# A minibinder against SsgA: edits at the interface

The target is SsgA from Kitasatospora, or possibly one domain of it. Its site combines a largely hydrophobic helical surface with adjoining strands and loops, and has several acidic side chains nearby.

Target sequence: MRVRFPESPSPDLEVDALLRYASQDPFAVCLTFPFDDGFVERYFCRGLLEIGRHQEAGLGDVTIAPGKSGTVIVRLHGAHGSTSVVVPTDDLGAFLADAYALVPVGAEHLHLDLDTVLVRLLAPPRRKDA

Starting design: NNFLSVEEVRRRFEAIRARSPEQGRVYLAEVIAQHTRAIYEIAEDDEGLTREEKVRRVRGLIREVRMVEEMLQ

This is the structural model for those sequences.
Amino acid sequence: MRVRFPESPSPDLEVDALLRYASQDPFAVCLTFPFDDGFVERYFCRGLLEIGRHQEAGLGDVTIAPGKSGTVIVRLHGAHGSTSVVVPTDDLGAFLADAYALVPVGAEHLHLDLDTVLVRLLAPPRRKDA
Amino acid sequence: NNFLSVEEVRRRFEAIRARSPEQGRVYLAEVIAQHTRAIYEIAEDDEGLTREEKVRRVRGLIREVRMVEEMLQ
């Protein structure tokens, strides 16, 4: 999706950002965007995106609120201050529709398989090193 | 990982829920997401955690996730 950084030296420049959802991490979304000479990944609750499309909502280091003219503002707080990312509302809505089709609201816990993580840690080493 | 205790999570959840039940549920979802990421990171760590340390920490975090999931019901 095409985003803008209004607090940057080039506030009108459109930049490619990636928003990802995976069913094995059913409560979270990952926003990836260019920063400095690399990329930043930020994880936050998908429900925050849904609320933030309609009214200001914030948890911890992330605040999401409606912006102007079909936009949503994602504010990210970090060790180096805060960054605002302006996201098109329609792109966000399409992403959320796809995420909720994959894992409906209320079904998230069915996709958390945390016991498998523990079972794998408890399993004997697959290769005998002794 | 310096997570709030489940008791502190409950107190914050109750305060948020008083203003907005929807935002209360989102707060709990955020707590679960953070714990889940920590579980995955610990399980994949190759920087010196022993298997026993990984098991202990993952087991504790899973228990906390289950307690927070009960608050969602």

All structures and binding effects described here are computed, not measured.

The 73-residue binder uses its second and third helices. The second runs from the target's I51 past C45, F27 and Y43, and both meet the target's leucine-rich stretch from L114 to L122. Each candidate is built on and compared with the incumbent, the best design so far. Edited positions always belong to the binder.

## Along the second helix

The first candidate, V to K at position 26 with A to V at position 43, probably binds the target far worse. No reliable bound arrangement emerges. In the starting design, binder V26 nestles against target G47, L48 and I51, and binder A43 meets target L121. A charge in that nonpolar patch is a plausible cause, though the bulkier valine may contribute.

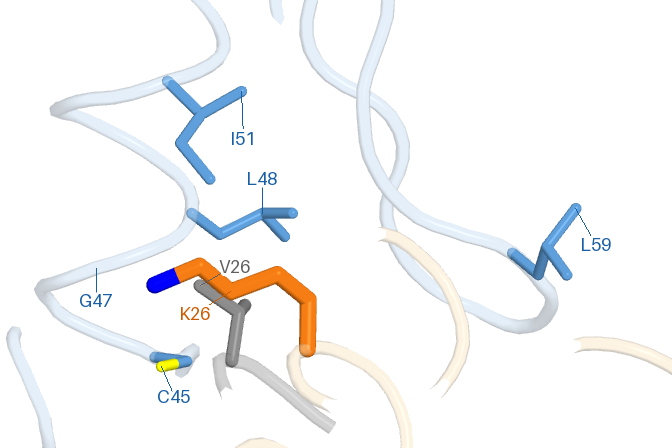
V26K beside target G47, L48 and I51, with the old side chain gray, the new one orange and target residues blue. In every panel, a dashed line is a polar contact in that particular model; some don't hold up in repeat predictions, and the text doesn't count them.

E to A at position 30 with I to V at position 39 is predicted to strengthen binding. Binder A30 gives up glutamate's hydrogen bond to the target's C45 backbone but still touches C45 and L59. Binder V39 keeps target L114 and V117, and binder V58 gains target L118. Smaller side chains may let the helices settle better, though neither edit is tested alone. Both are carried forward.

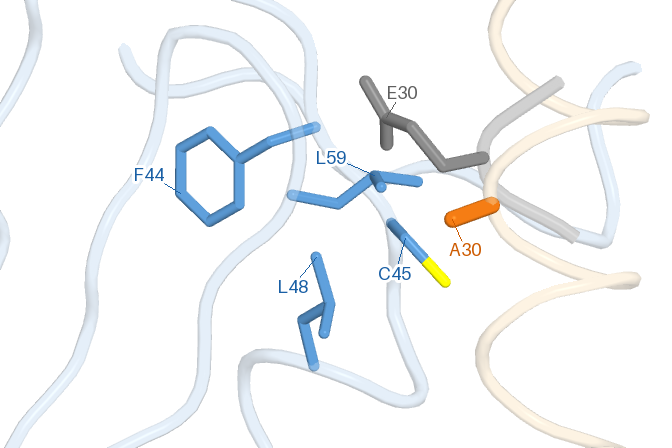
E30A with target F44, C45, L48 and L59.

With I to L at position 32 and A to P at position 43, the modelled hold on the target loosens drastically. The complex cannot be placed with confidence. In the incumbent, binder I32 rests on target F27, while binder A43 only grazes target V117 and L121. Proline disrupts helical hydrogen bonding and is the likelier culprit, but neither edit is cleared.

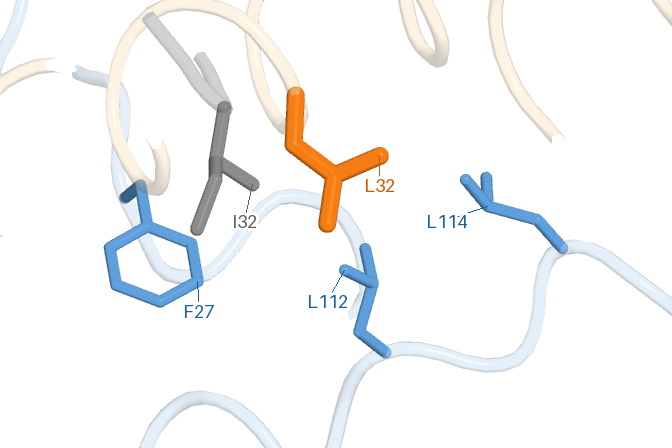
I32L laid onto the incumbent's pose, with target F27, L112 and L114.

## Around the target's D25 and Y43

Following R to E at position 37 and V to A at position 65, predicted binding is sharply reduced. Binder R37 hydrogen-bonds to target Y43; glutamate keeps only the packing and brings negative charge near target D25. Binder A65 no longer reaches target L114, and binder T36 loses target L112. Repulsion and lost hydrophobic contact could both contribute.

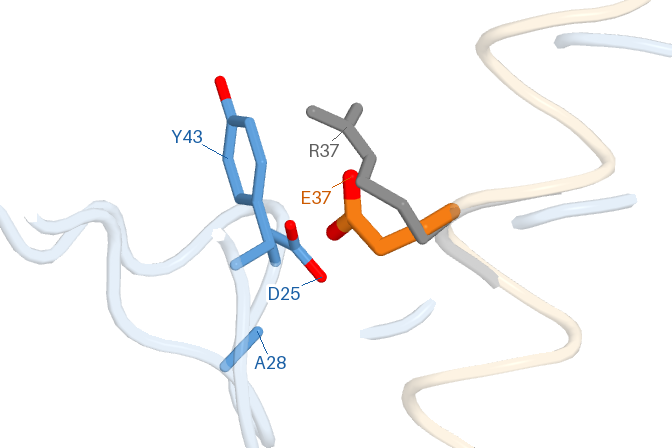
R37E with target D25, A28 and Y43.

Versus the incumbent, the candidate with R to F at position 37 and L to A at position 72 is probably the weaker binder. Phenylalanine lies against target Y43 but cannot form arginine's hydrogen bond, and the shortened residue 72 leaves target F27. An aromatic ring at 37 adds no repelling charge, which may be why this loss is milder than the previous one.

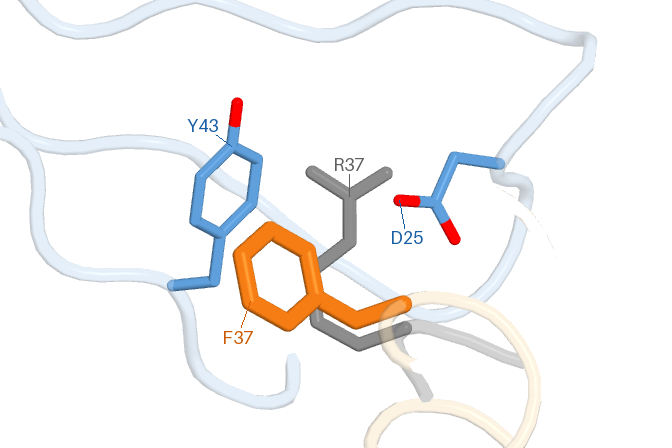
R37F with target D25 and Y43.

The binder bearing Y to E at position 40 and R to Q at position 66 is expected to engage the target less tightly. Binder Y40 hydrogen-bonds to the target's Q24 backbone and packs against its D25, L114 and V117, while binder R66 forms a salt bridge with target D115. Neither replacement keeps a stable contact, so either could account for the decline.

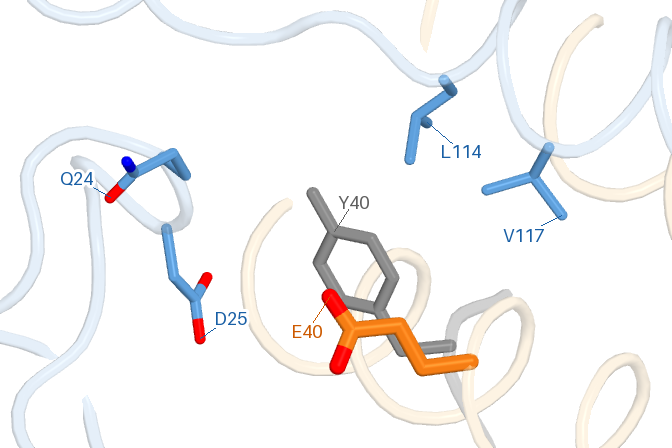
Y40E with target Q24, D25, L114 and V117.

## Facing the target's F27, C45 and L114

The variant with A to V at position 29 and A to H at position 30 probably binds far worse. Binder V29 adds target C45 to its F27 contact, while binder H30 keeps C45 but loses target L59. Farther along, binder R37 and Y40 lose their hydrogen bonds, and binder Q23 gains one to the target's E56 backbone. This pattern suggests that the added bulk displaces the helix.

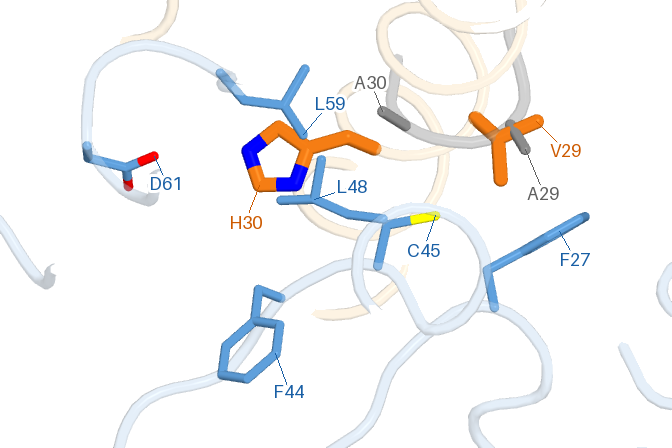
A30H and A29V with target F27, C45, L48 and L59.

A to I at position 29 with K to R at position 54 greatly weakens predicted binding. Binder I29 still touches target F27, but binder R54 only brushes target L121, which lysine packs against. The hydrogen bonds from binder R37 and Y40 vanish again. Valine and isoleucine both branch next to the backbone, a shape that may fit poorly at 29, though each comes with another edit.

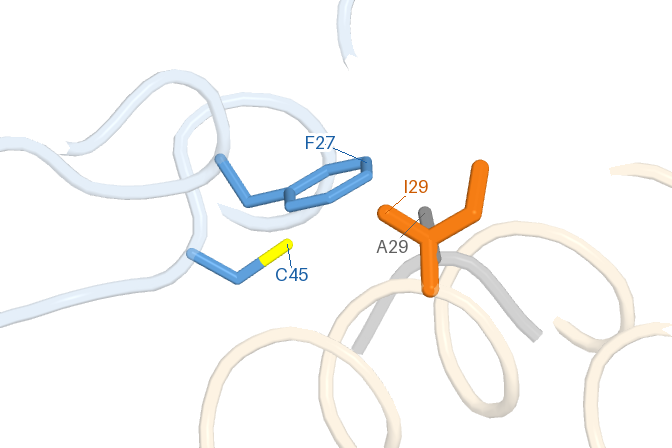
A29I with target F27 and C45.

With V to N at position 39 and Q to E at position 73, the computed hold loosens. Binder N39 keeps target L114 but loses V117, and its polar amide seems ill suited to that nonpolar surface. The terminal residue loses only a faint contact with target H109. New packing elsewhere, including binder V58 against target V117, apparently does not compensate.

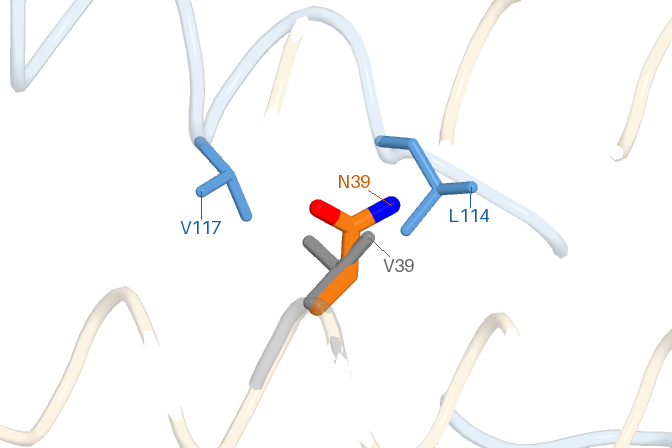
V39N with target L114 and V117.

Following A to E at position 30 and E to L at position 69, predicted binding is essentially unaltered. Binder E30 regains its hydrogen bond to the target's C45 backbone, and binder L69 packs against target F27 and H109, whereas glutamate only skims H109 and L112. Binder R37 loses its bond to target Y43, so gains and losses may cancel. The incumbent stays.

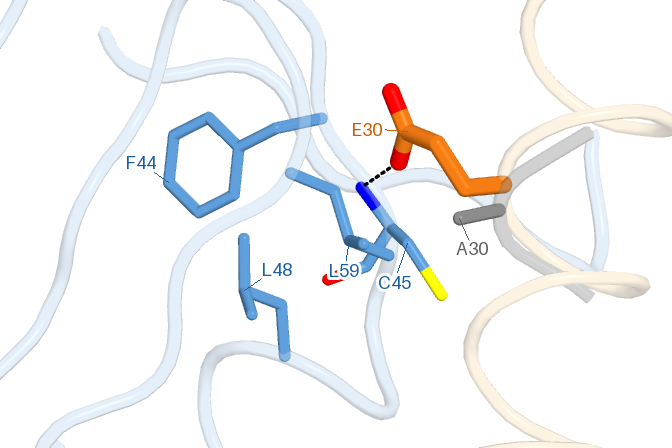
A30E with target F44, C45, L48 and L59.

Versus the incumbent, the candidate with A to E at position 29 and R to K at position 66 is probably the stronger binder. Binder E29 keeps target F27, binder K66 preserves the salt bridge with target D115, and binder E22 regains target I51. These contacts do not clearly explain the gain, especially as E29 sits near the like-charged target E108. Both edits are carried forward.

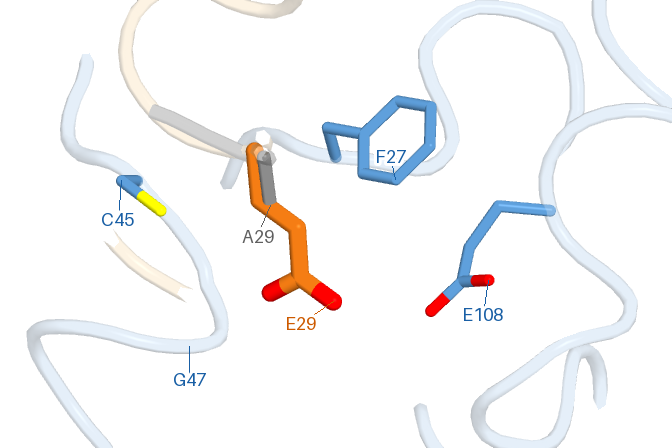
A29E with target F27, C45, G47 and E108.

## The target's Q24 loop and I51 patch

The binder bearing A to V at position 33 and Y to R at position 40 is predicted to engage the target about as tightly as the incumbent does. Binder V33 extends its packing from target F27 to A28, F44 and C45. Binder R40 keeps the hydrogen bond to the target's Q24 backbone and forms a salt bridge with D25, but gives up tyrosine's contacts with L114 and V117. The trade appears even, and neither edit is kept.

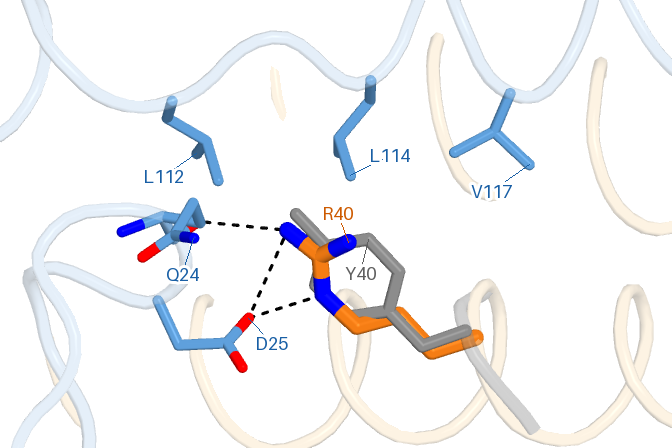
Y40R with target Q24, D25, L112, L114 and V117.

The variant with E to A at both positions 7 and 22 probably binds about equally. Position 7, on the first helix, has no lasting target contact either way. Binder A22 retains just a trace of glutamate's contact with target I51, suggesting that this contact matters little. The incumbent stands.

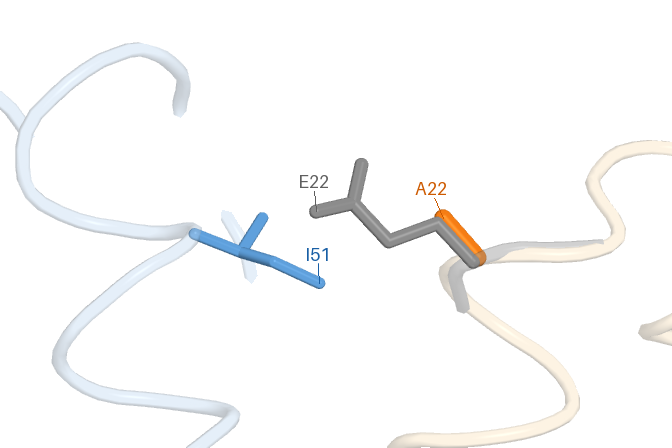
E22A with target I51.

V to A at position 26 with Y to R at position 40 is expected to weaken binding severely. Binder A26 keeps target L48 but loses G47 and I51. Binder R40 again pairs with target D25 at the expense of tyrosine's hydrophobic contacts. Since R40 is tolerated alongside V33, the underfilled patch at 26 is the likelier cause, unless V33 masks a cost of arginine.

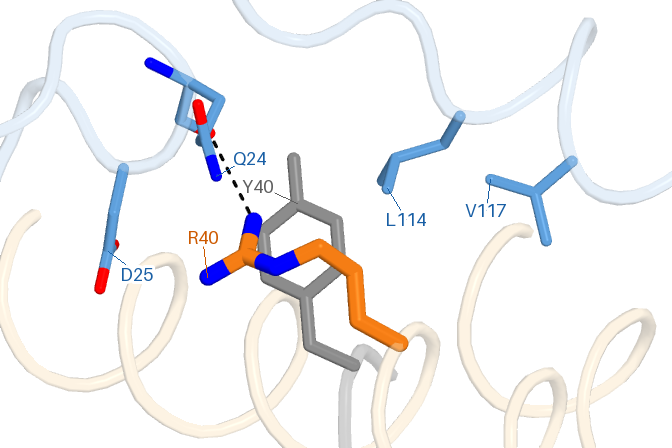
Y40R with target Q24, D25, L114 and V117.

With Q to L at position 23 and D to R at position 46, the modelled hold is about unchanged. Binder L23 reaches target L59, whereas glutamine only grazes target I51 and Q55. Position 46 sits in a loop with no stable target contact. Binder A43 and L72 lose target L121 and F27 respectively, perhaps offsetting the new packing. Neither edit is adopted.

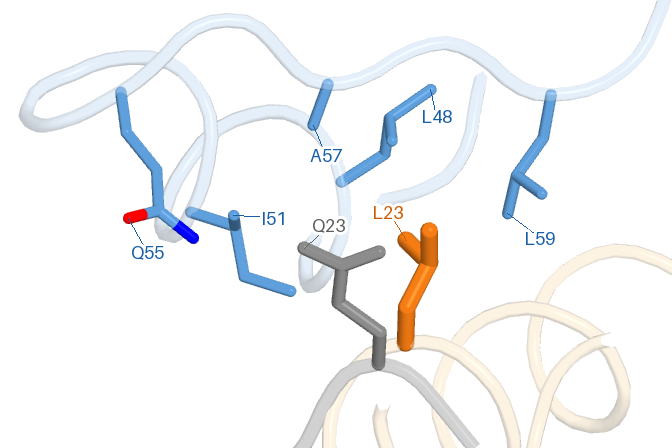
Q23L with target L48, I51, Q55, A57 and L59.

Following A to N at position 30 and Y to R at position 40, predicted binding is greatly reduced. Binder N30 adds target L59 to alanine's C45 contact, but without glutamate's backbone hydrogen bond. Binder R40 once more trades target L114 and V117 for the D25 salt bridge. An unsatisfied amide at 30 may be costly, although R40 without V33 could also be responsible.

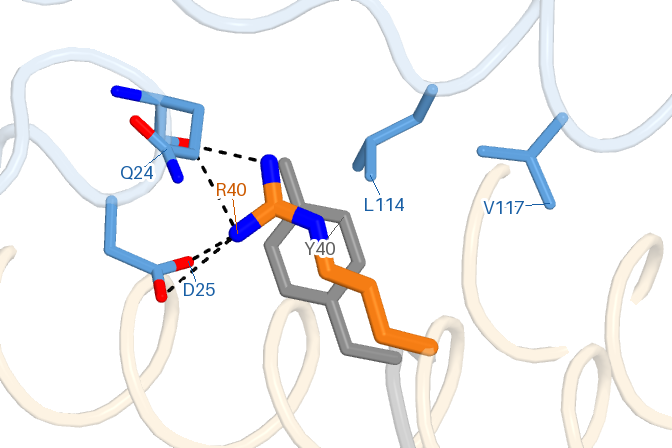
Y40R with target Q24, D25, L114 and V117.

## The whole interface

The best design overall carries E29, A30, V39 and K66. It is predicted to bind better than the starting design, with a confidently modelled interface.

Final sequence: NNFLSVEEVRRRFEAIRARSPEQGRVYLEAVIAQHTRAVYEIAEDDEGLTREEKVRRVRGLIREVKMVEEMLQ

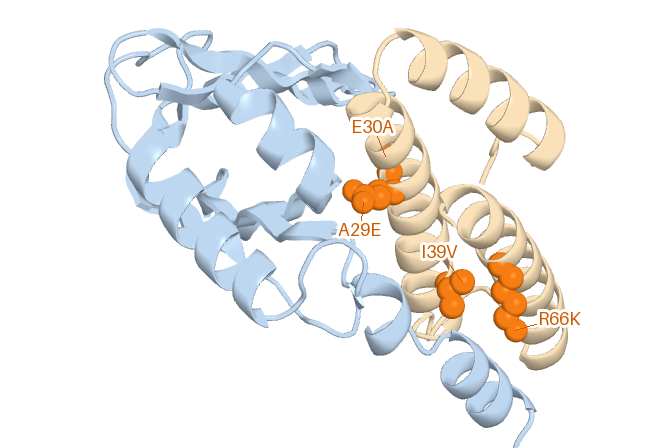
The whole final complex, with the target pale blue, the binder pale orange and side chains that differ from the start as orange spheres.

The predictions favor hydrophobic packing along both helices, although paired edits make each position's share uncertain. Binder V26 fills the patch at target G47, L48 and I51, and binder I32, A33 and L72 surround target F27. Binder V39, V55, V58, I62 and V65 cover the target's stretch from L114 to L122. Near target F27 and C45, alanine or glutamate suits binder positions 29 and 30.

The favored polar contacts are binder R37 with target D25 and Y43, binder Y40 with the target's Q24 backbone, and a positive residue at 66 with target D115. Binder R51 also bonds to the target's backbone at L121 to A123, but is never varied.

On the binder, the predictions argue against lysine or alanine at 26, valine or isoleucine at 29, histidine or asparagine at 30, asparagine at 39, acids at 37 or 40, and proline at 43. Arginine at 40 holds level only alongside V33, and extra contacts at 23, 33 or 69 come with no net predicted gain.